Interviewer: The target is a bacterial transcriptional repressor.

Target sequence: MKVENRKRETKQRRIILDELAKVKSHPSADALYRMCRRKIPNISLGTVYRNLNLLKDEGKVLELAYGKYICHYDATVENHYHFYCLECKKIFDIDEIDRGDLYRLDKKAAAGKFQVKYHRVDFYGCCQECKSN

Starting minibinder sequence: MLEVELKNPDFEPVSVKLELVSEDDEDWAAVVRIKPRSSDEIRPIFAFFKGVESEEELNGLLTVDIDERGRLISYKLIN

Backbone model:
Amino acid sequence: MKVENRKRETKQRRIILDELAKVKSHPSADALYRMCRRKIPNISLGTVYRNLNLLKDEGKVLELAYGKYICHYDATVENHYHFYCLECKKIFDIDEIDRGDLYRLDKKAAAGKFQVKYHRVDFYGCCQECKSN
Amino acid sequence: MLEVELKNPDFEPVSVKLELVSEDDEDWAAVVRIKPRSSDEIRPIFAFFKGVESEEELNGLLTVDIDERGRLISYKLIN
Repeated sequence: MKVENRKRETKQRRIILDELAKVKSHPSADALYRMCRRKIPNISLGTVYRNLNLLKDEGKVLELAYGKYICHYDATVENHYHFYCLECKKIFDIDEIDRGDLYRLDKKAAAGKFQVKYHRVDFYGCCQECKSN
Repeated sequence: MLEVELKNPDFEPVSVKLELVSEDDEDWAAVVRIKPRSSDEIRPIFAFFKGVESEEELNGLLTVDIDERGRLISYKLIN
């Protein structure tokens, strides 16, 4: 009984991660749930939420909390950067930041006094669509 | 019938629904959708219950404590 349940849960978690990894839309848990129902028609929202938390704790998913109330999710956990539009609330990947610039930022922050192991940088403003009205 | 009381006055409950999460572990969730009074953003919070053999056991008043971002702090079912 419990062994068959763990196999089922592992399959569900893989499908959730795969569906998240297919998109760059940074879906909310509700949006990801609707995507997952096409593959697992009887999946519950609670199951999706629980598996997202497990995947986050395992370092396989990023939880993006740029807005105050609704979190979004990203299967790309490698260092990369996001832009949050304050007008439309969309999250965009930033691909144009040069790794040399990031290294220089870390070096300046270390100031010969600290060892920088990682940083987080996020950008907030108006996206192209919103700034053109 | 399951009723919800939020201990944070900055939010209001929009709905509550019960769902079975794991049949083998008798694991249930009360999915409470909440809305900040200052925003139209609705989000779910999840109160999990283990060892529940039937939906009828999840009856009464669910008191829910949440922080300023609408994140779950604690909950208690009173029946």

All structures and binding effects discussed here are computed predictions, not measurements.

If R43W were adopted in the binder, would it be worth keeping?

Designer: Yes, predicted binding improves, and this variant becomes the parent. On strand 4, R43 lies against the target's Y69 and hydrogen-bonds to its backbone. Tryptophan gives up that bond but contacts both Y69 and the neighbouring I70, suggesting that this target loop rewards a broader nonpolar surface.

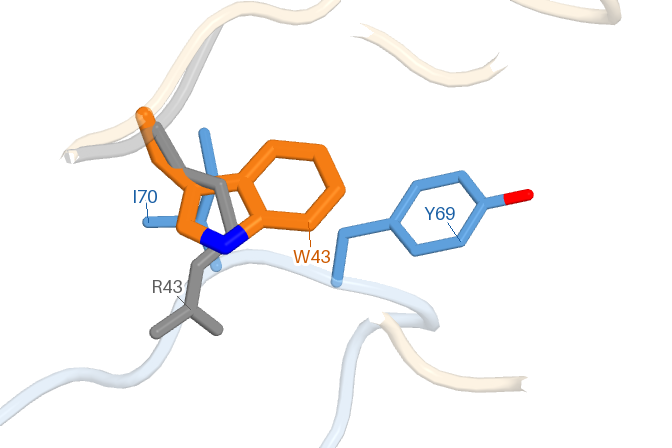
R43W beside target Y69 and I70, with the old side chain gray, the new one orange and target residues blue. Dashes in these pictures mark polar contacts in a single prediction; the text counts only contacts that most of the models share.

Interviewer: I'm thinking about E19R for the binder. Worth it?

Designer: Probably not; binding is predicted to fall sharply, so E19 stays. This strand 2 glutamate hydrogen-bonds to target S44 and the backbone of L45 and G46. With arginine, the binder has no reliable placement. A carboxylate can accept hydrogen bonds from backbone amides, which the longer, positive arginine side chain cannot, and that probably explains the loss.

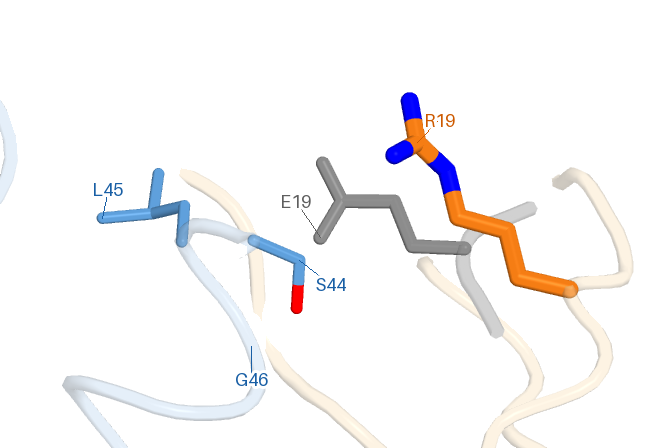
E19R with target S44, L45 and G46.

Interviewer: What is the impact of F46W on binding strength?

Designer: Predicted strength drops steeply, and the swap is rejected. The binder's F46, on strand 4, rests against target L45, G46 and Y49. The tryptophan variant yields no trustworthy complex, so I can only infer that its larger ring system doesn't fit there.

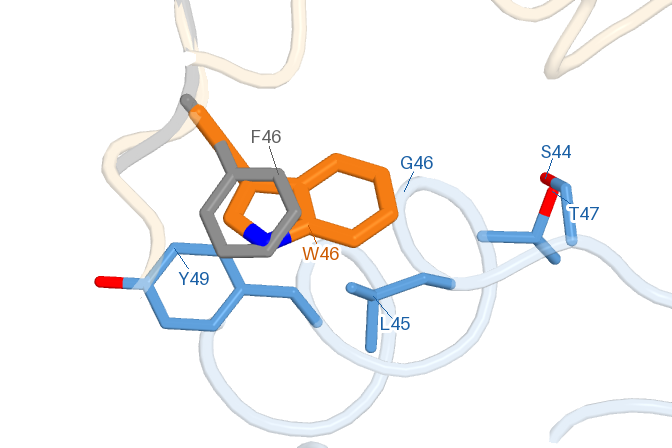
F46W laid onto the parent's pose, with target S44, L45, G46, T47 and Y49.

Interviewer: Would V21A be worth keeping for binding purposes?

Designer: Not especially; predicted binding barely changes, and valine stays. V21, on strand 2, only grazes target S44, T47 and R50. Alanine's backbone hydrogen-bonds to S44 and T47, but the binder's E19 loses its bond to target L45, and its F48 loses contact with target R50. The gains and losses may cancel.

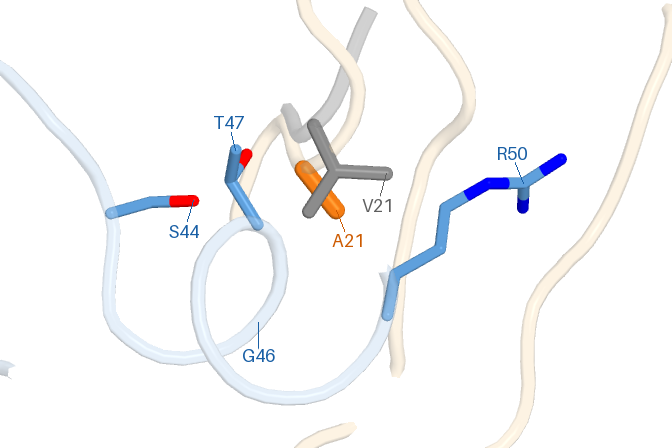
V21A with target S44, G46, T47 and R50.

Interviewer: How about F46Y? Is that worthwhile?

Designer: Probably not; a large loss of binding is predicted, with no dependable bound arrangement. Tyrosine adds only a hydroxyl to the ring that meets target L45, G46 and Y49. That group may be crowded, or buried without a partner. Together with the tryptophan result, this suggests a snug site suited to phenylalanine, which the parent keeps.

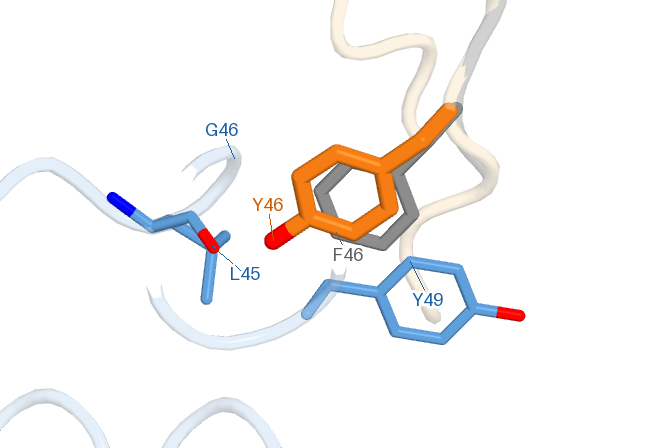
F46Y laid onto the parent's pose, with target L45, G46 and Y49.

Interviewer: Tell me how R71E affects binding strength.

Designer: It decreases greatly in the prediction, so R71 remains. In the parent, this loop arginine hydrogen-bonds to the backbone of target Y69. Glutamate reverses the charge and cannot donate a hydrogen bond to a backbone carbonyl. Either could be why the variant has no convincing position on the target.

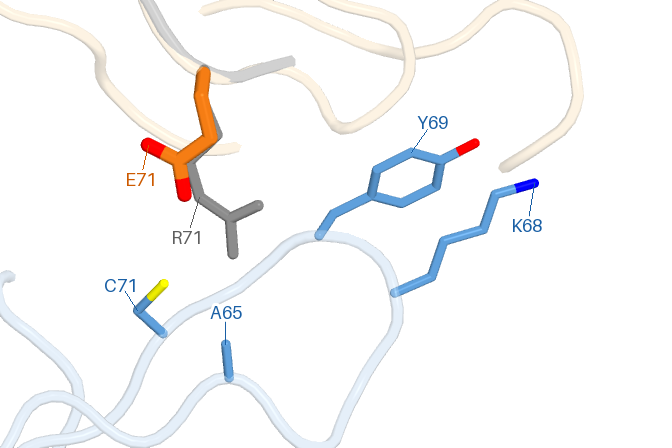
R71E laid onto the parent's pose, with target A65, K68, Y69 and C71.

Interviewer: If L20E were adopted, would it earn its place?

Designer: Not especially; computed binding is about the same, and the parent stands. Leucine and glutamate alike only brush target S44 from this strand 2 position, so the new charge has no evident partner. The binder's E19 loses its bond to the target's L45 backbone, apparently at little cost.

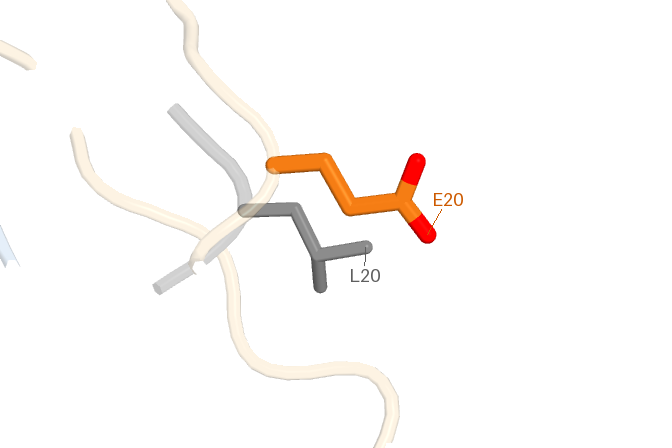
L20E on the binder, with no target residue close enough to draw.

Interviewer: I'm considering F11S. Worth it?

Designer: Probably not; binding is expected to fall a long way, so F11 is retained. From strand 2, its ring sits against target Y69. Small, polar serine offers little of that surface, and the complex is no longer predicted with confidence. Contact between the aromatic rings likely helps anchor the binder.

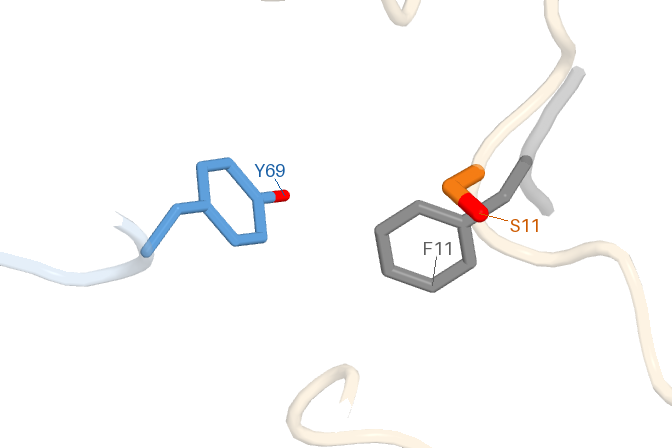
F11S laid onto the parent's pose, with target Y69.

Interviewer: What does R69K do to binding strength?

Designer: Predicted strength is essentially unaffected, so arginine stays. The binder's R69 reaches from a loop to hydrogen-bond with the backbone of target A65, G67 and K68. Lysine keeps the charge but only skims that region, and the salt bridge from binder R33 to target D30 also disappears. The contacts don't explain why this costs so little.

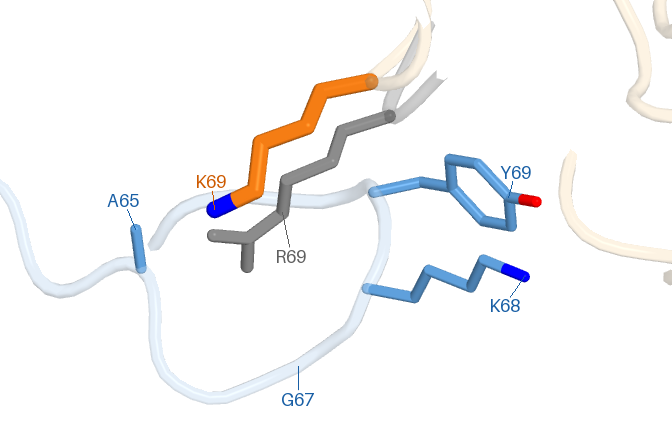
R69K with target A65, G67, K68 and Y69.

Interviewer: If W43F were adopted, would it be worth keeping?

Designer: Yes, predicted binding improves greatly, making this the new parent. Phenylalanine meets target Y69 and I70 as tryptophan does, and the binder's S39 gains contact with Y69. The smaller ring may let this region settle more closely, though such similar contacts don't fully account for the size of the gain.

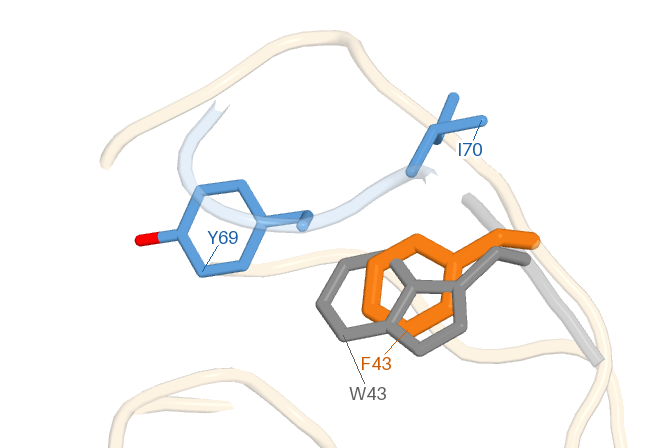
W43F with target Y69 and I70.

Interviewer: What about D24G for the binder? Worth it?

Designer: Not for binding; no real change is expected, and the swap isn't kept. D24 sits in a loop against N5 on a target helix, whereas glycine hardly reaches that residue. The aspartate side chain seems to bring little net benefit.

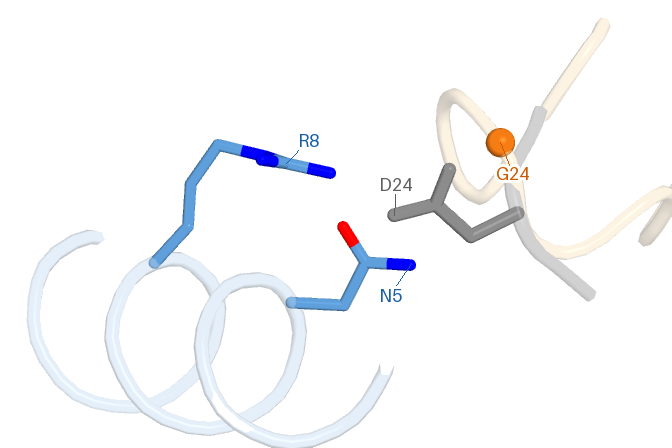
D24G with target N5 and R8.

Interviewer: Describe the impact of E41K on binding strength.

Designer: Modelled strength stays about level, so the parent is unchanged. The loop residue E41 touches target I70, while lysine finds no lasting partner. Elsewhere, binder E19 gains a bond to target S44, and binder V21 settles against target G46 and T47. Meanwhile the binder's E19, S39 and F48 lose contacts with target L45, Y69 and G46, respectively. It looks like an even trade.

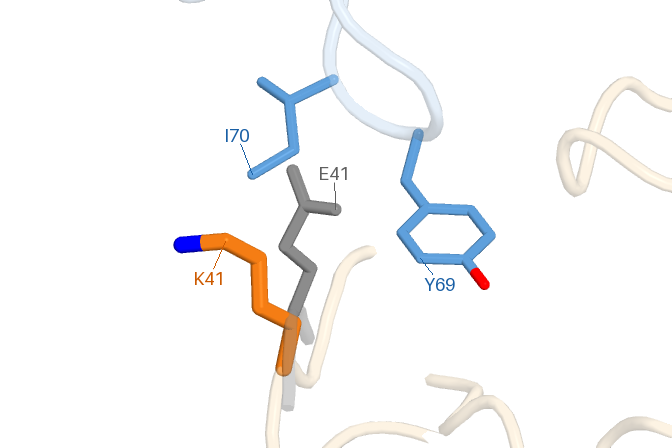
E41K with target Y69 and I70.

Interviewer: Would L20Q be worth adopting for binding?

Designer: Not especially; predicted binding hardly moves, and leucine stays. Glutamine is just as marginal to target S44, although the backbone of binder V21 gains a hydrogen bond to target T47. With neither a charged nor a neutral polar replacement mattering, position 20 appears peripheral.

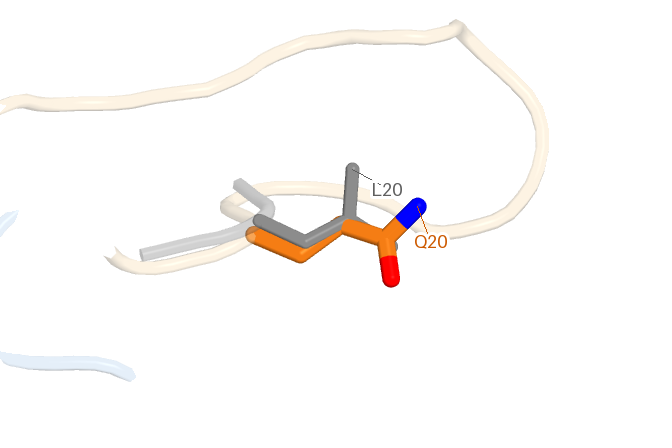
L20Q on the binder, with no target residue near enough to show.

Interviewer: I'm thinking about D24A. Worth it?

Designer: Probably, yes. A gain in binding is predicted, and this variant becomes the parent. Alanine nestles against target N5 and R6, and its backbone hydrogen-bonds to target E9. Binder E19 exchanges its bond to target L45 for one to S44, and binder V21 meets target G46 and T47, while binder S39 and E41 let go of target Y69 and I70, respectively.

Removing a negative charge near the target's E9 may help, but glycine removes it too without benefit. Alanine's methyl group, or its less flexible backbone, plausibly makes the difference.

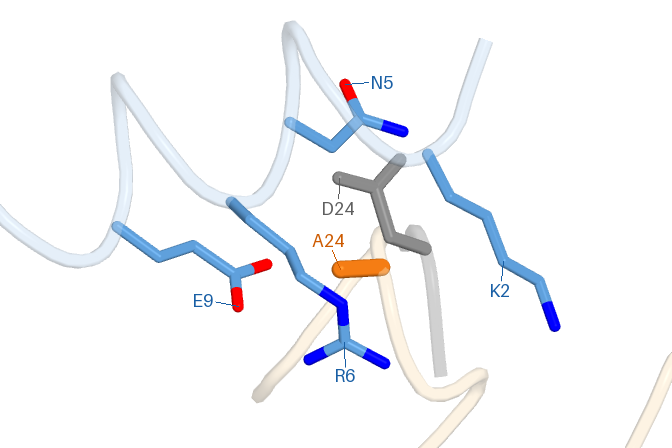
D24A with the old binder laid onto the new pose, beside target K2, N5, R6 and E9.

Interviewer: How does E68K affect binding strength?

Designer: It is predicted to be about the same, so glutamate remains. The binder's E68 lies in a loop at the fringe of target K68 and Y69, and the replacement lysine only grazes Y69. The position is probably too loosely engaged for a charge reversal to register.

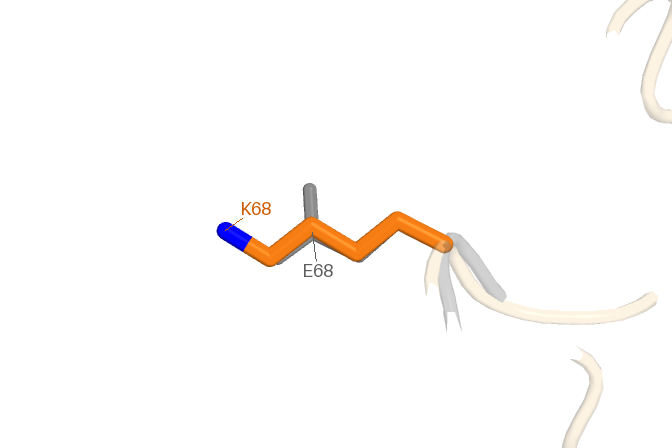
E68K on the binder, with no target residue within drawing range.

Interviewer: If E41H were adopted, would it help binding?

Designer: Not especially; the prediction barely changes, and E41 stays. In this parent it leans on target Y69, as does histidine. Binder S22 gains contact with target R50, and binder R69 and R71 gain bonds to the target backbone at Y66 and G67, while R69 loses its bond at K68. As with lysine here, contacts shift without a net advantage.

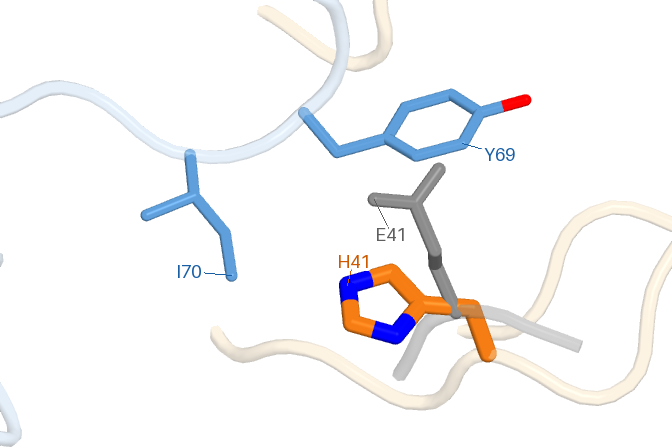
E41H with target Y69 and I70.

Interviewer: How about D25N? Worth making?

Designer: Not for binding; little change is expected, so it isn't carried forward. The loop residue D25 forms salt bridges with target R6 and R50 but also sits near the negative target E9. Asparagine hydrogen-bonds to R6, shedding both the salt bridges and the repulsion, which may offset each other.

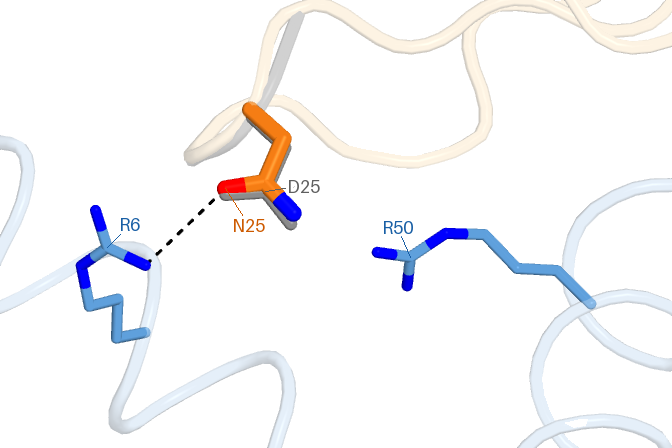
D25N with target R6 and R50.

Interviewer: Which design comes out best overall?

Designer: The one carrying D24A/R43F relative to the start, with far better predicted binding and a confidently modelled interface.

Its sequence: MLEVELKNPDFEPVSVKLELVSEADEDWAAVVRIKPRSSDEIFPIFAFFKGVESEEELNGLLTVDIDERGRLISYKLIN

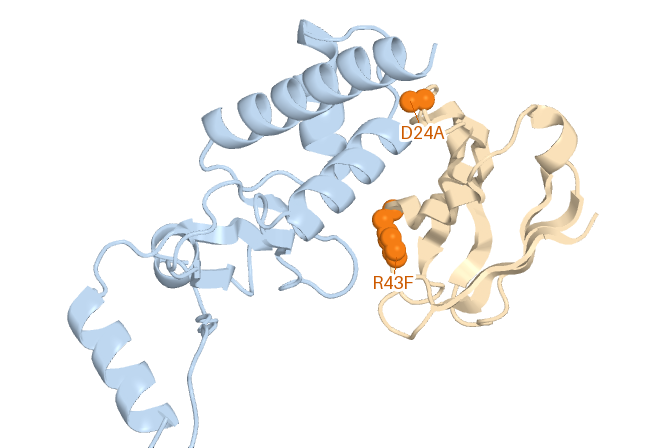
The whole final complex, with the target pale blue, the binder pale orange and side chains that differ from the start as orange spheres.

Interviewer: What does this target want from a binder?

Designer: The predictions favor aromatic contact around the target's Y69 and I70. At binder position 43, phenylalanine does better than tryptophan, which does better than arginine, and at position 11 it is much preferred to serine. Around target S44 to Y49, they favor binder E19 as a hydrogen-bond acceptor and F46 as a plain ring, without extra bulk or a hydroxyl. Beside target N5, R6 and E9, they prefer alanine at binder position 24 to aspartate or glycine.

They also favor keeping binder R71 to bond with the target's loop backbone, and avoiding charge reversal there or at E19. The swaps tried at binder positions 20, 21, 25, 41, 68 and 69 make little predicted difference, even where hydrogen bonds or salt bridges come and go.